# Swapping residues in a nanobody against a gamma-butyrobetaine hydroxylase-like protein

The target is a gamma-butyrobetaine hydroxylase-like N-terminal domain-containing protein from Hyphomicrobiales.

Target sequence: MGLQPQSTVDGPLFDANDAPEEIVVARGGRDFRMSWTDGSKAETGAEQLRLRCRCAWCTRARADGEFPNAFEDVAIVAIEPFGAHAAHIRFSDGHDRGIFPWTYLRGIATGAAEAAVRPRG

Starting nanobody, numbered sequentially along the chain: QVQLQESGGGLVQAGGSLRLSCAASGNISSEWSFGWYRQAPGKEREFVAGIGQSLTMYADSVKGRFTISRDNAKNTVYLQMNSLKPEDTAVYYCAAREDDSLAHYWGQGTQVTVSS

Modelled complex:
């Protein structure tokens, strides 16, 4: 599922180039809150972001069956813009490779993006 | 090729204000992003605030008290720090990042000390 160039498919909540105007990393880094110029807001937790990291290392860990099904007490320790389309997020477990497109972040916050982790029972 | 120099730090009483500046020199454009980080003695460097072309970002511990802004004509980024607390005592570092790069340029830091 690629970027949506305008909000023609999912209405105003999903725009391929719609970066938020403000981000707050709250509750000691456990919460991630986004606000847009149209007044819409979305929020998710650091663990939900960590579970959904798509970097090469996380992708490899999932393929090898080694990706955790939980990240207890994980927090965001740094966040920076990464170009016009994404945020770079660093986590308290030492993971610093998370590049999250804005549309993906909004999808995580609305429940549209599945965690890639499946428990291996 | 890019150099960052912080200024504006100092000693201030709790409840006071300071304005930090980060002057950038070299080939910098409005597409670059900037951030402020801080490091207290014995602690890891932590994120304070960030700014892109129109996006601002804050840690919740400073939201409402600190404001990041930029002046592209002067290649300068500011951190207005109001209602300072002793917990804000740290060396404050400016960081810059070119669009689409993970590489950072760092300043040398400026000390902020908030006395009770």
């Amino acid at each position: 599922m690629g970027l949506q160039p305008q909000s023609t498919v999912d209405g105003p909540l999903f725009d391929a180039n719609d970066a938020p105007e403000e981000i707050v990393v709250a509750r000691g880094g456990r919460d991630f809150r986004m606000s847009w110029t149209d007044g819409s807001k979305a929020e998710t937790g650091a663990e939900q972001l960590r579970l959904r990291c798509r970097c090469a290392w996380c992708t490899r860990a999932r393929a090898d069956g080694e990706f955790p099904n939980a990240f207890e007490d994980v927090a965001i320790v740094a966040i920076e813009p990464f170009g016009a389309h994404a945020a770079h997020i660093r986590f308290s477990d030492g993971h610093d490779r998370g590049i999250f497109p804005w549309t993906y972040l909004r999808g995580i916050a609305t429940g549209a993006a599945e965690a890639a982790v499946r428990p291996r029972g | 090729q890019v150099q960052l120099q912080e200024s504006g730090g100092g000693l201030v009483q709790a409840g006071g204000s300071l304005r930090l500046s980060c002057a950038a020199s070299g080939n910098i454009s409005s597409e670059w992003s900037f951030g402020w980080y801080r490091q207290a003695p014995g602690k890891e460097r932590e994120f304070v605030a960030g700014i892109g072309q129109s996006l601002t970002m804050y840690a919740d511990s400073v939201k409402g008290r600190f404001t990041i802004s930029r002046d592209n004509a002067k290649n300068t980024v500011y951190l207005q720090m109001n209602s300072l607390k002793p917990e804000d005592t740290a060396v404050y570092y400016c960081a810059a990042r070119e669009d689409d790069s993970l590489a950072h340029y760092w300043g040398q830091g400026t000390q902020v000390t908030v006395s009770s």

All structures and binding outcomes here are computed predictions, not laboratory measurements.

## R97->I and S101->D

Together, R97->I and S101->D seem to leave predicted affinity intact. The binder's R97, in CDR3, forms a salt bridge with target E80, hydrogen-bonds to target H88 and the P81 backbone, and rests against F82. Isoleucine keeps only packing against E80, while binder Y37 gains contact with target A78. Binder position 101 grazes target F82 either way.

The contacts do not explain why losing so much costs so little. Neither swap is kept.

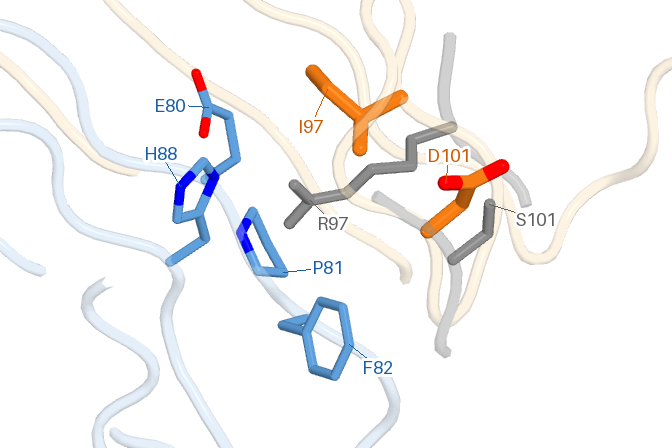
R97->I and S101->D near target E80, P81, F82 and H88, with old side chains gray, new ones orange and target residues blue. Here and below, any dashes link polar atoms that lie close in one sampled model; only those that persist from model to model count as bonds in the text.

## L55->G

Our model estimates that L55->G greatly diminishes binding. This CDR2 leucine nestles against target P20, E21, E22, I23 and W102, and the mutant cannot be placed reliably on the target. Glycine has no side chain, so the swap probably removes a hydrophobic anchor. L55 stays.

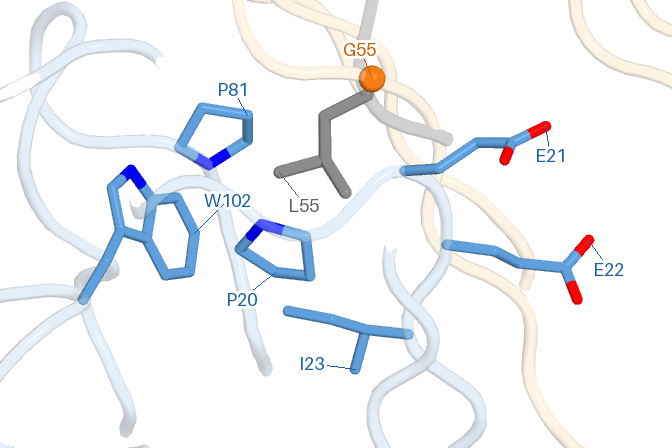
L55->G with target P20, E21, E22, I23 and W102.

## G52->A

Mutant G52->A is predicted to be affinity-lowering. The CDR2 glycine only brushes target P81, whereas alanine presses against it. An added contact need not help: there may be too little room here even for a methyl group. The starting sequence remains the best design so far.

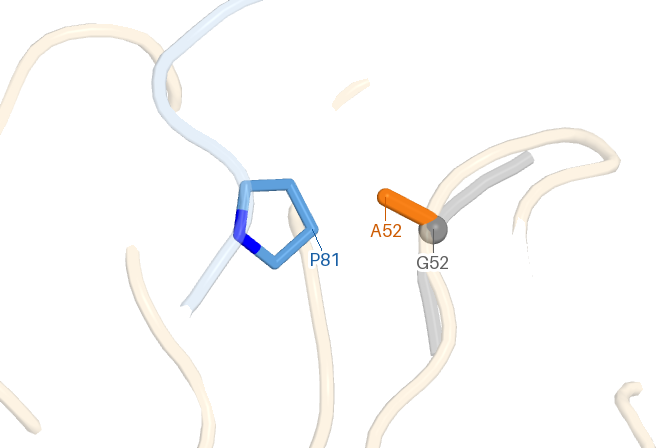
G52->A beside target P81.

## H104->Y

The computed binding call for H104->Y is essentially no change. The CDR3 histidine hydrogen-bonds to target E80. Tyrosine instead lies against target E80 and R90, and binder R97 loses its salt bridge to E80. The broader packing may offset the lost polar interactions. The swap is not carried forward.

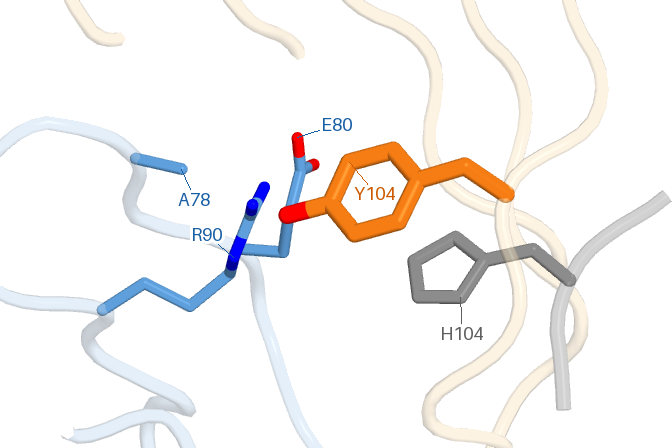
H104->Y with target A78, E80 and R90.

## L102->Y

L102->Y seems to enhance predicted affinity. Leucine at this CDR3 position touches target F82 and H88, while tyrosine reaches H88, I99 and the target's own R97. Its longer side chain plausibly covers this partly hydrophobic patch more fully. This mutant becomes the best design so far.

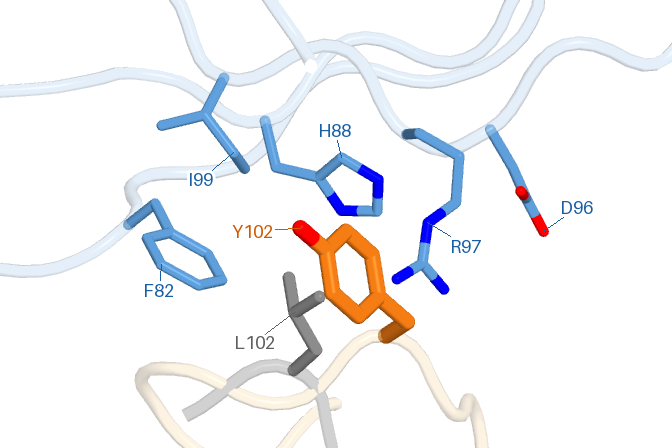
L102->Y with target F82, H88, D96, R97 and I99.

## Y102->M

Our model estimates that Y102->M leaves binding about the same. Methionine keeps tyrosine's contacts with target H88 and I99 and trades target R97 for F82. This suggests that reach and hydrophobic surface matter more here than an aromatic ring. The binder keeps Y102.

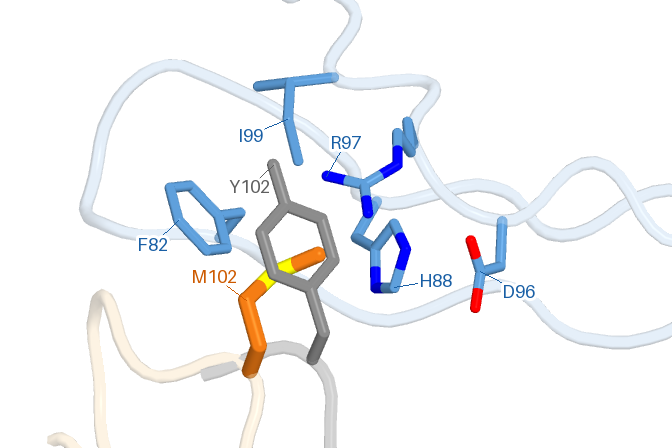
Y102->M with target F82, H88, R97 and I99.

## T56->D and Y58->G

The mutant carrying T56->D and Y58->G is modelled as strongly affinity-lowering. These CDR2 residues pair with a target strand through backbone hydrogen bonds, T56 with E21 and I23, and Y58 with I23 and V25. Y58 also leans on target E22. After the swaps, no dependable bound arrangement emerges.

Aspartate and glycine both favor strands less than the residues they replace, and aspartate may also repel the target's nearby glutamates. Either swap could be responsible, and both are dropped.

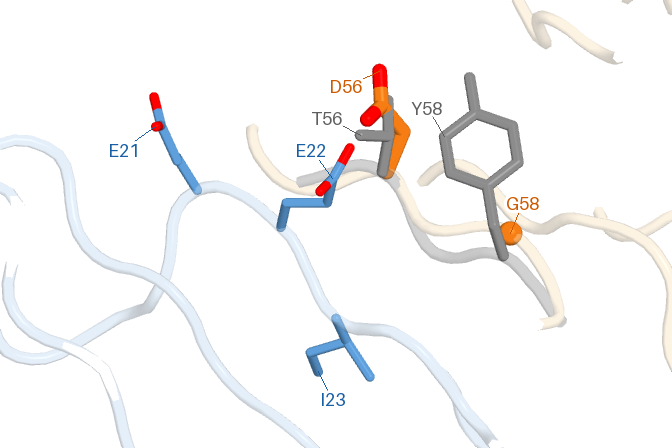
T56->D and Y58->G laid onto the earlier design's pose, with target E21, E22 and I23.

## Y102->D

The predicted binding call for Y102->D is a loss. Tyrosine's packing against target H88, R97 and I99 disappears, and aspartate finds no lasting partner. Elsewhere, binder R97 loses its hydrogen bond to the target P81 backbone, while binder T56 gains one to the target E21 backbone. A short, charged side chain probably cannot cover the patch as tyrosine and methionine do. Y102 stays.

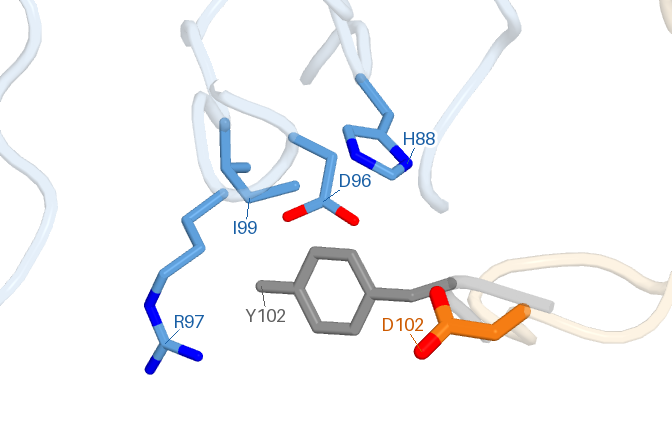
Y102->D with target H88, D96, R97 and I99.

## H104->R

H104->R appears to raise predicted affinity. Histidine's hydrogen bond and packing with target E80 give way to a salt bridge. Arginine also comes close to the positively charged target R90, but the attraction to E80 presumably outweighs that repulsion. Neutral tyrosine offers no such gain, which points to charge as the useful feature. R104 joins Y102 in the best design so far.

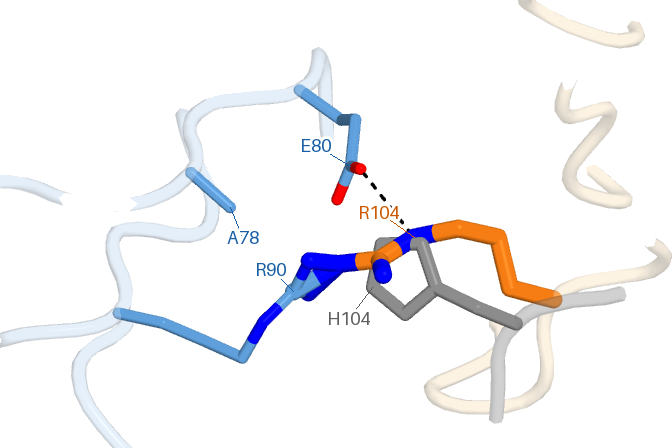
H104->R with target A78, E80 and R90.

## A103->E

Our model estimates that A103->E makes little difference to binding. Although this CDR3 position lies between two interface residues, neither alanine nor glutamate makes a stable contact with the target. The added charge probably faces solvent. The swap is not kept.

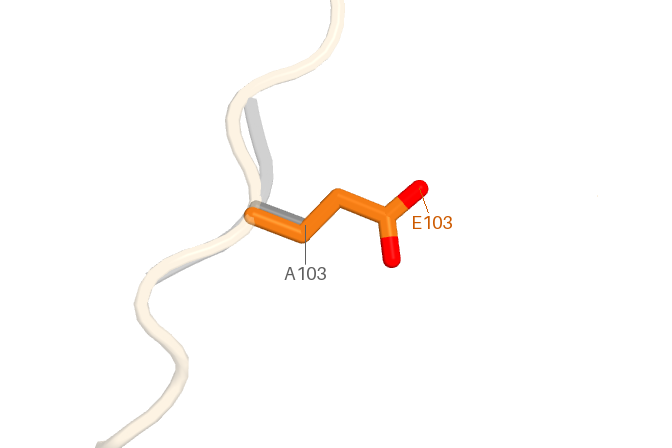
A103->E, with no target residue close enough to be drawn.

## S33->D and S101->Y

The mutant with S33->D and S101->Y is predicted to be sharply affinity-lowering. The contacts do not show why: binder position 33, in CDR1, still rests on target P81, and binder position 101 still only skims target F82. Placing a charge against a nonpolar proline could be costly, but neither swap is tested alone. Both are discarded.

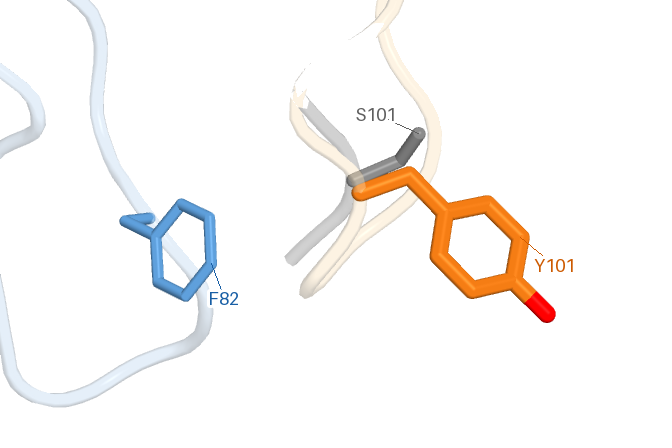
S101->Y beside target F82.

## R97->L

The computed binding call for R97->L is a large loss. The binder's arginine gives up its salt bridge to target E80 and its hydrogen bond and packing with target H88. Leucine merely touches E80, and binder R104 picks up packing against target R90.

The lost polar bonds are a tempting explanation, yet R97->I loses them too at little predicted cost. That mutant also carries S101->D and lacks Y102 and R104, so the penalty may depend on the surrounding loop or on the replacement's shape. R97 stays.

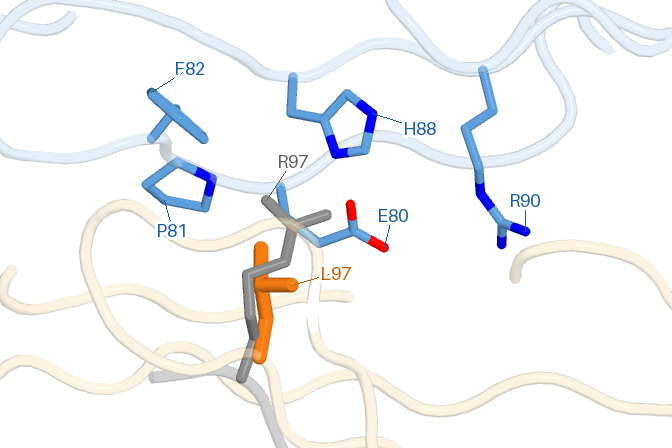
R97->L with target E80, P81, F82, H88 and R90.

## S33->W

S33->W seems to diminish predicted affinity. Serine sits against target P81, and tryptophan extends that contact to target E80. The bulky ring may crowd a glutamate that already partners two binder arginines. S33 is retained.

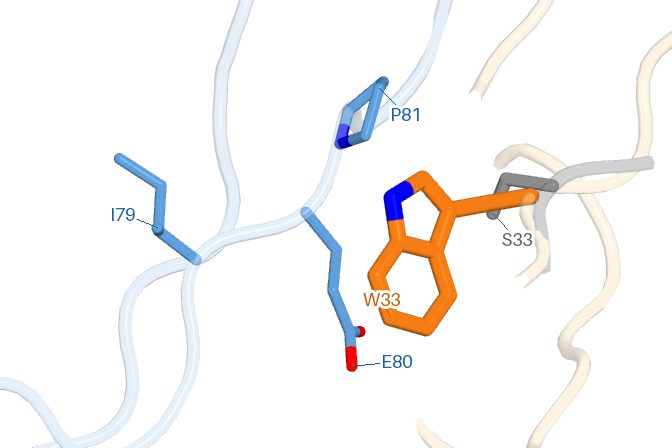
S33->W with target I79, E80 and P81.

## S54->P and R104->F

Our model estimates that S54->P with R104->F weakens binding substantially. Phenylalanine replaces the salt bridge to target E80 with simple packing. In CDR2, position 54 has only a glancing contact with target E21 before and after, though proline could distort the backbone next to binder L55. The effects cannot be separated, and neither swap is kept.

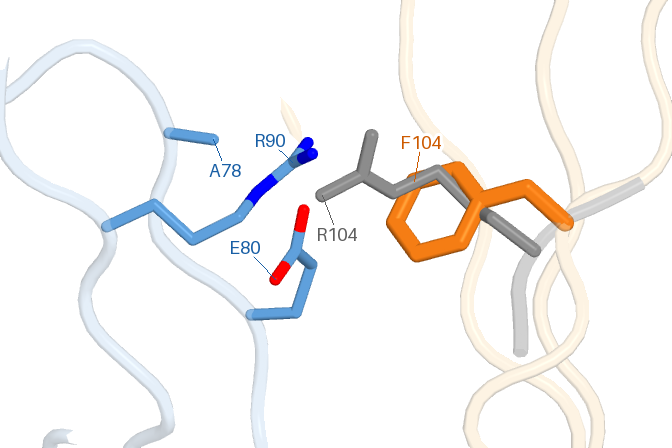
R104->F with target A78, E80 and R90.

## L55->R

Mutant L55->R is modelled as severely affinity-lowering. Where leucine fits against target P20 through I23 and target W102, arginine leaves the binder without a trustworthy placement. Acidic target E21 and E22 might look inviting for a positive charge, but this result and L55->G together suggest that the site needs a snug hydrophobic side chain. L55 stays.

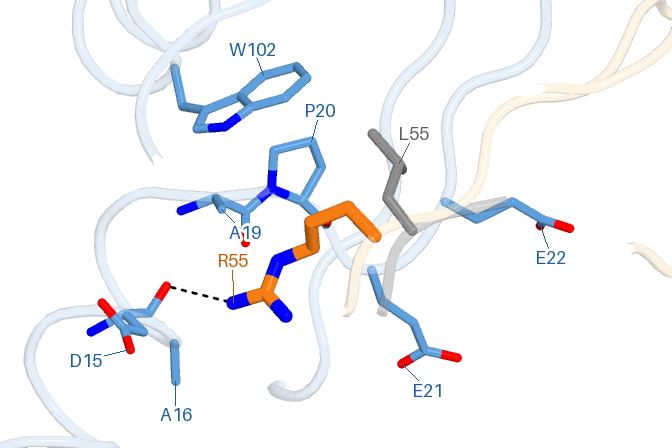
L55->R with target D15, P20, E21, E22 and W102.

## G52->V and Y102->F

The predicted binding call for G52->V with Y102->F is a large loss. Valine pushes against target P81 and A84, where glycine hardly reaches P81, and binder M57 gains contact with target W102. Phenylalanine keeps the partners that binder Y102 has at this stage, target F82, H88 and I99.

Since G52->A alone is unfavorable, crowding at position 52 is the likelier cause, although this pair does not isolate it. Both swaps are dropped.

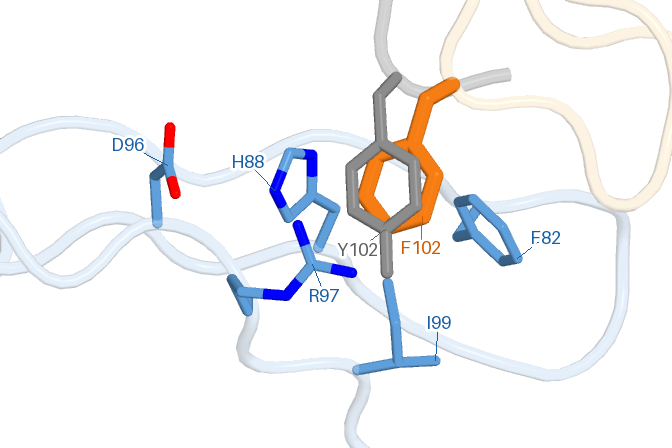
Y102->F with target F82, H88, R97 and I99.

## M57->I and D99->G

M57->I and D99->G together seem to enhance predicted affinity. In CDR2, isoleucine keeps methionine's packing against target I23, I79 and P81 but no longer touches E80. In CDR3, aspartate's hydrogen bond to the target G83 backbone becomes a bond between the two backbones.

Isoleucine may stiffen the binder's strand, and glycine may let the loop settle closer, but neither can be credited alone. Both swaps are carried forward.

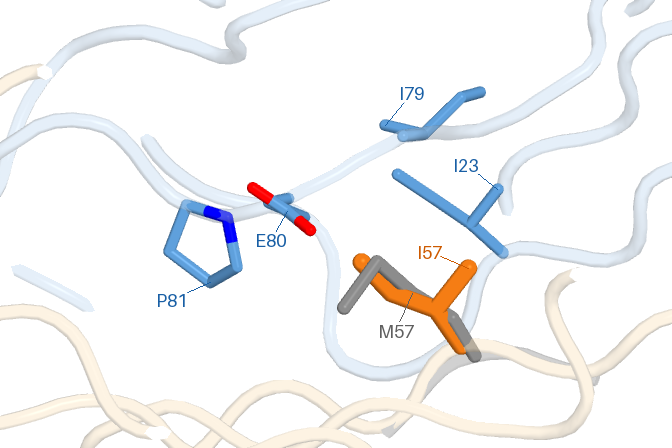
M57->I with target I23, I79, E80 and P81.

## The design with M57->I, D99->G, L102->Y and H104->R

The best design overall carries these four swaps. It is predicted to bind far better than the starting nanobody, and its interface is modelled with confidence.

Final sequence: QVQLQESGGGLVQAGGSLRLSCAASGNISSEWSFGWYRQAPGKEREFVAGIGQSLTIYADSVKGRFTISRDNAKNTVYLQMNSLKPEDTAVYYCAAREGDSYARYWGQGTQVTVSS

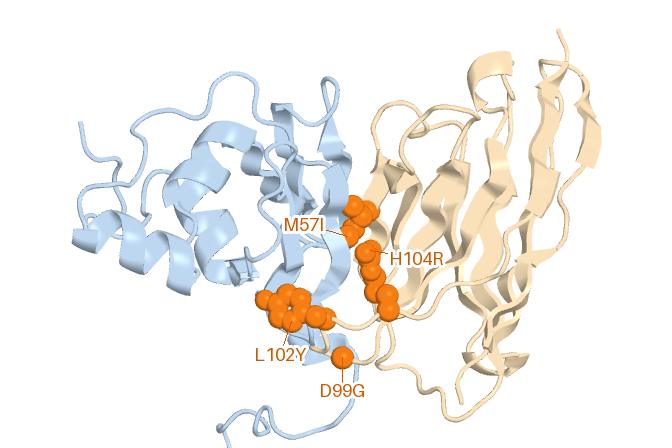
The whole final complex, with the target pale blue, the binder pale orange and the side chains that differ from the start as orange spheres.

## What this target wants from a binder

The predictions favor a binder that pairs its backbone with the target strand from E21 to V25, here through T56, Y58 and D60. Alongside that pairing, they favor hydrophobic side chains at binder positions 55 and 57, with I57 supported only in combination with G99. Framework residues add contacts that no swap tests: Y37 with target E80, F47 with target A78, and K63 with target E22.

In CDR3, the predictions favor arginines at 97 and 104 facing target E80, and a long, largely hydrophobic residue such as tyrosine or methionine at 102, over target F82, H88 and I99. Binder position 103 tolerates a negative charge.

They disfavor enlarging the binder's G52, placing tryptophan at 33, glycine or arginine at 55, or aspartate at 102, and combining strand-weakening residues at 56 and 58.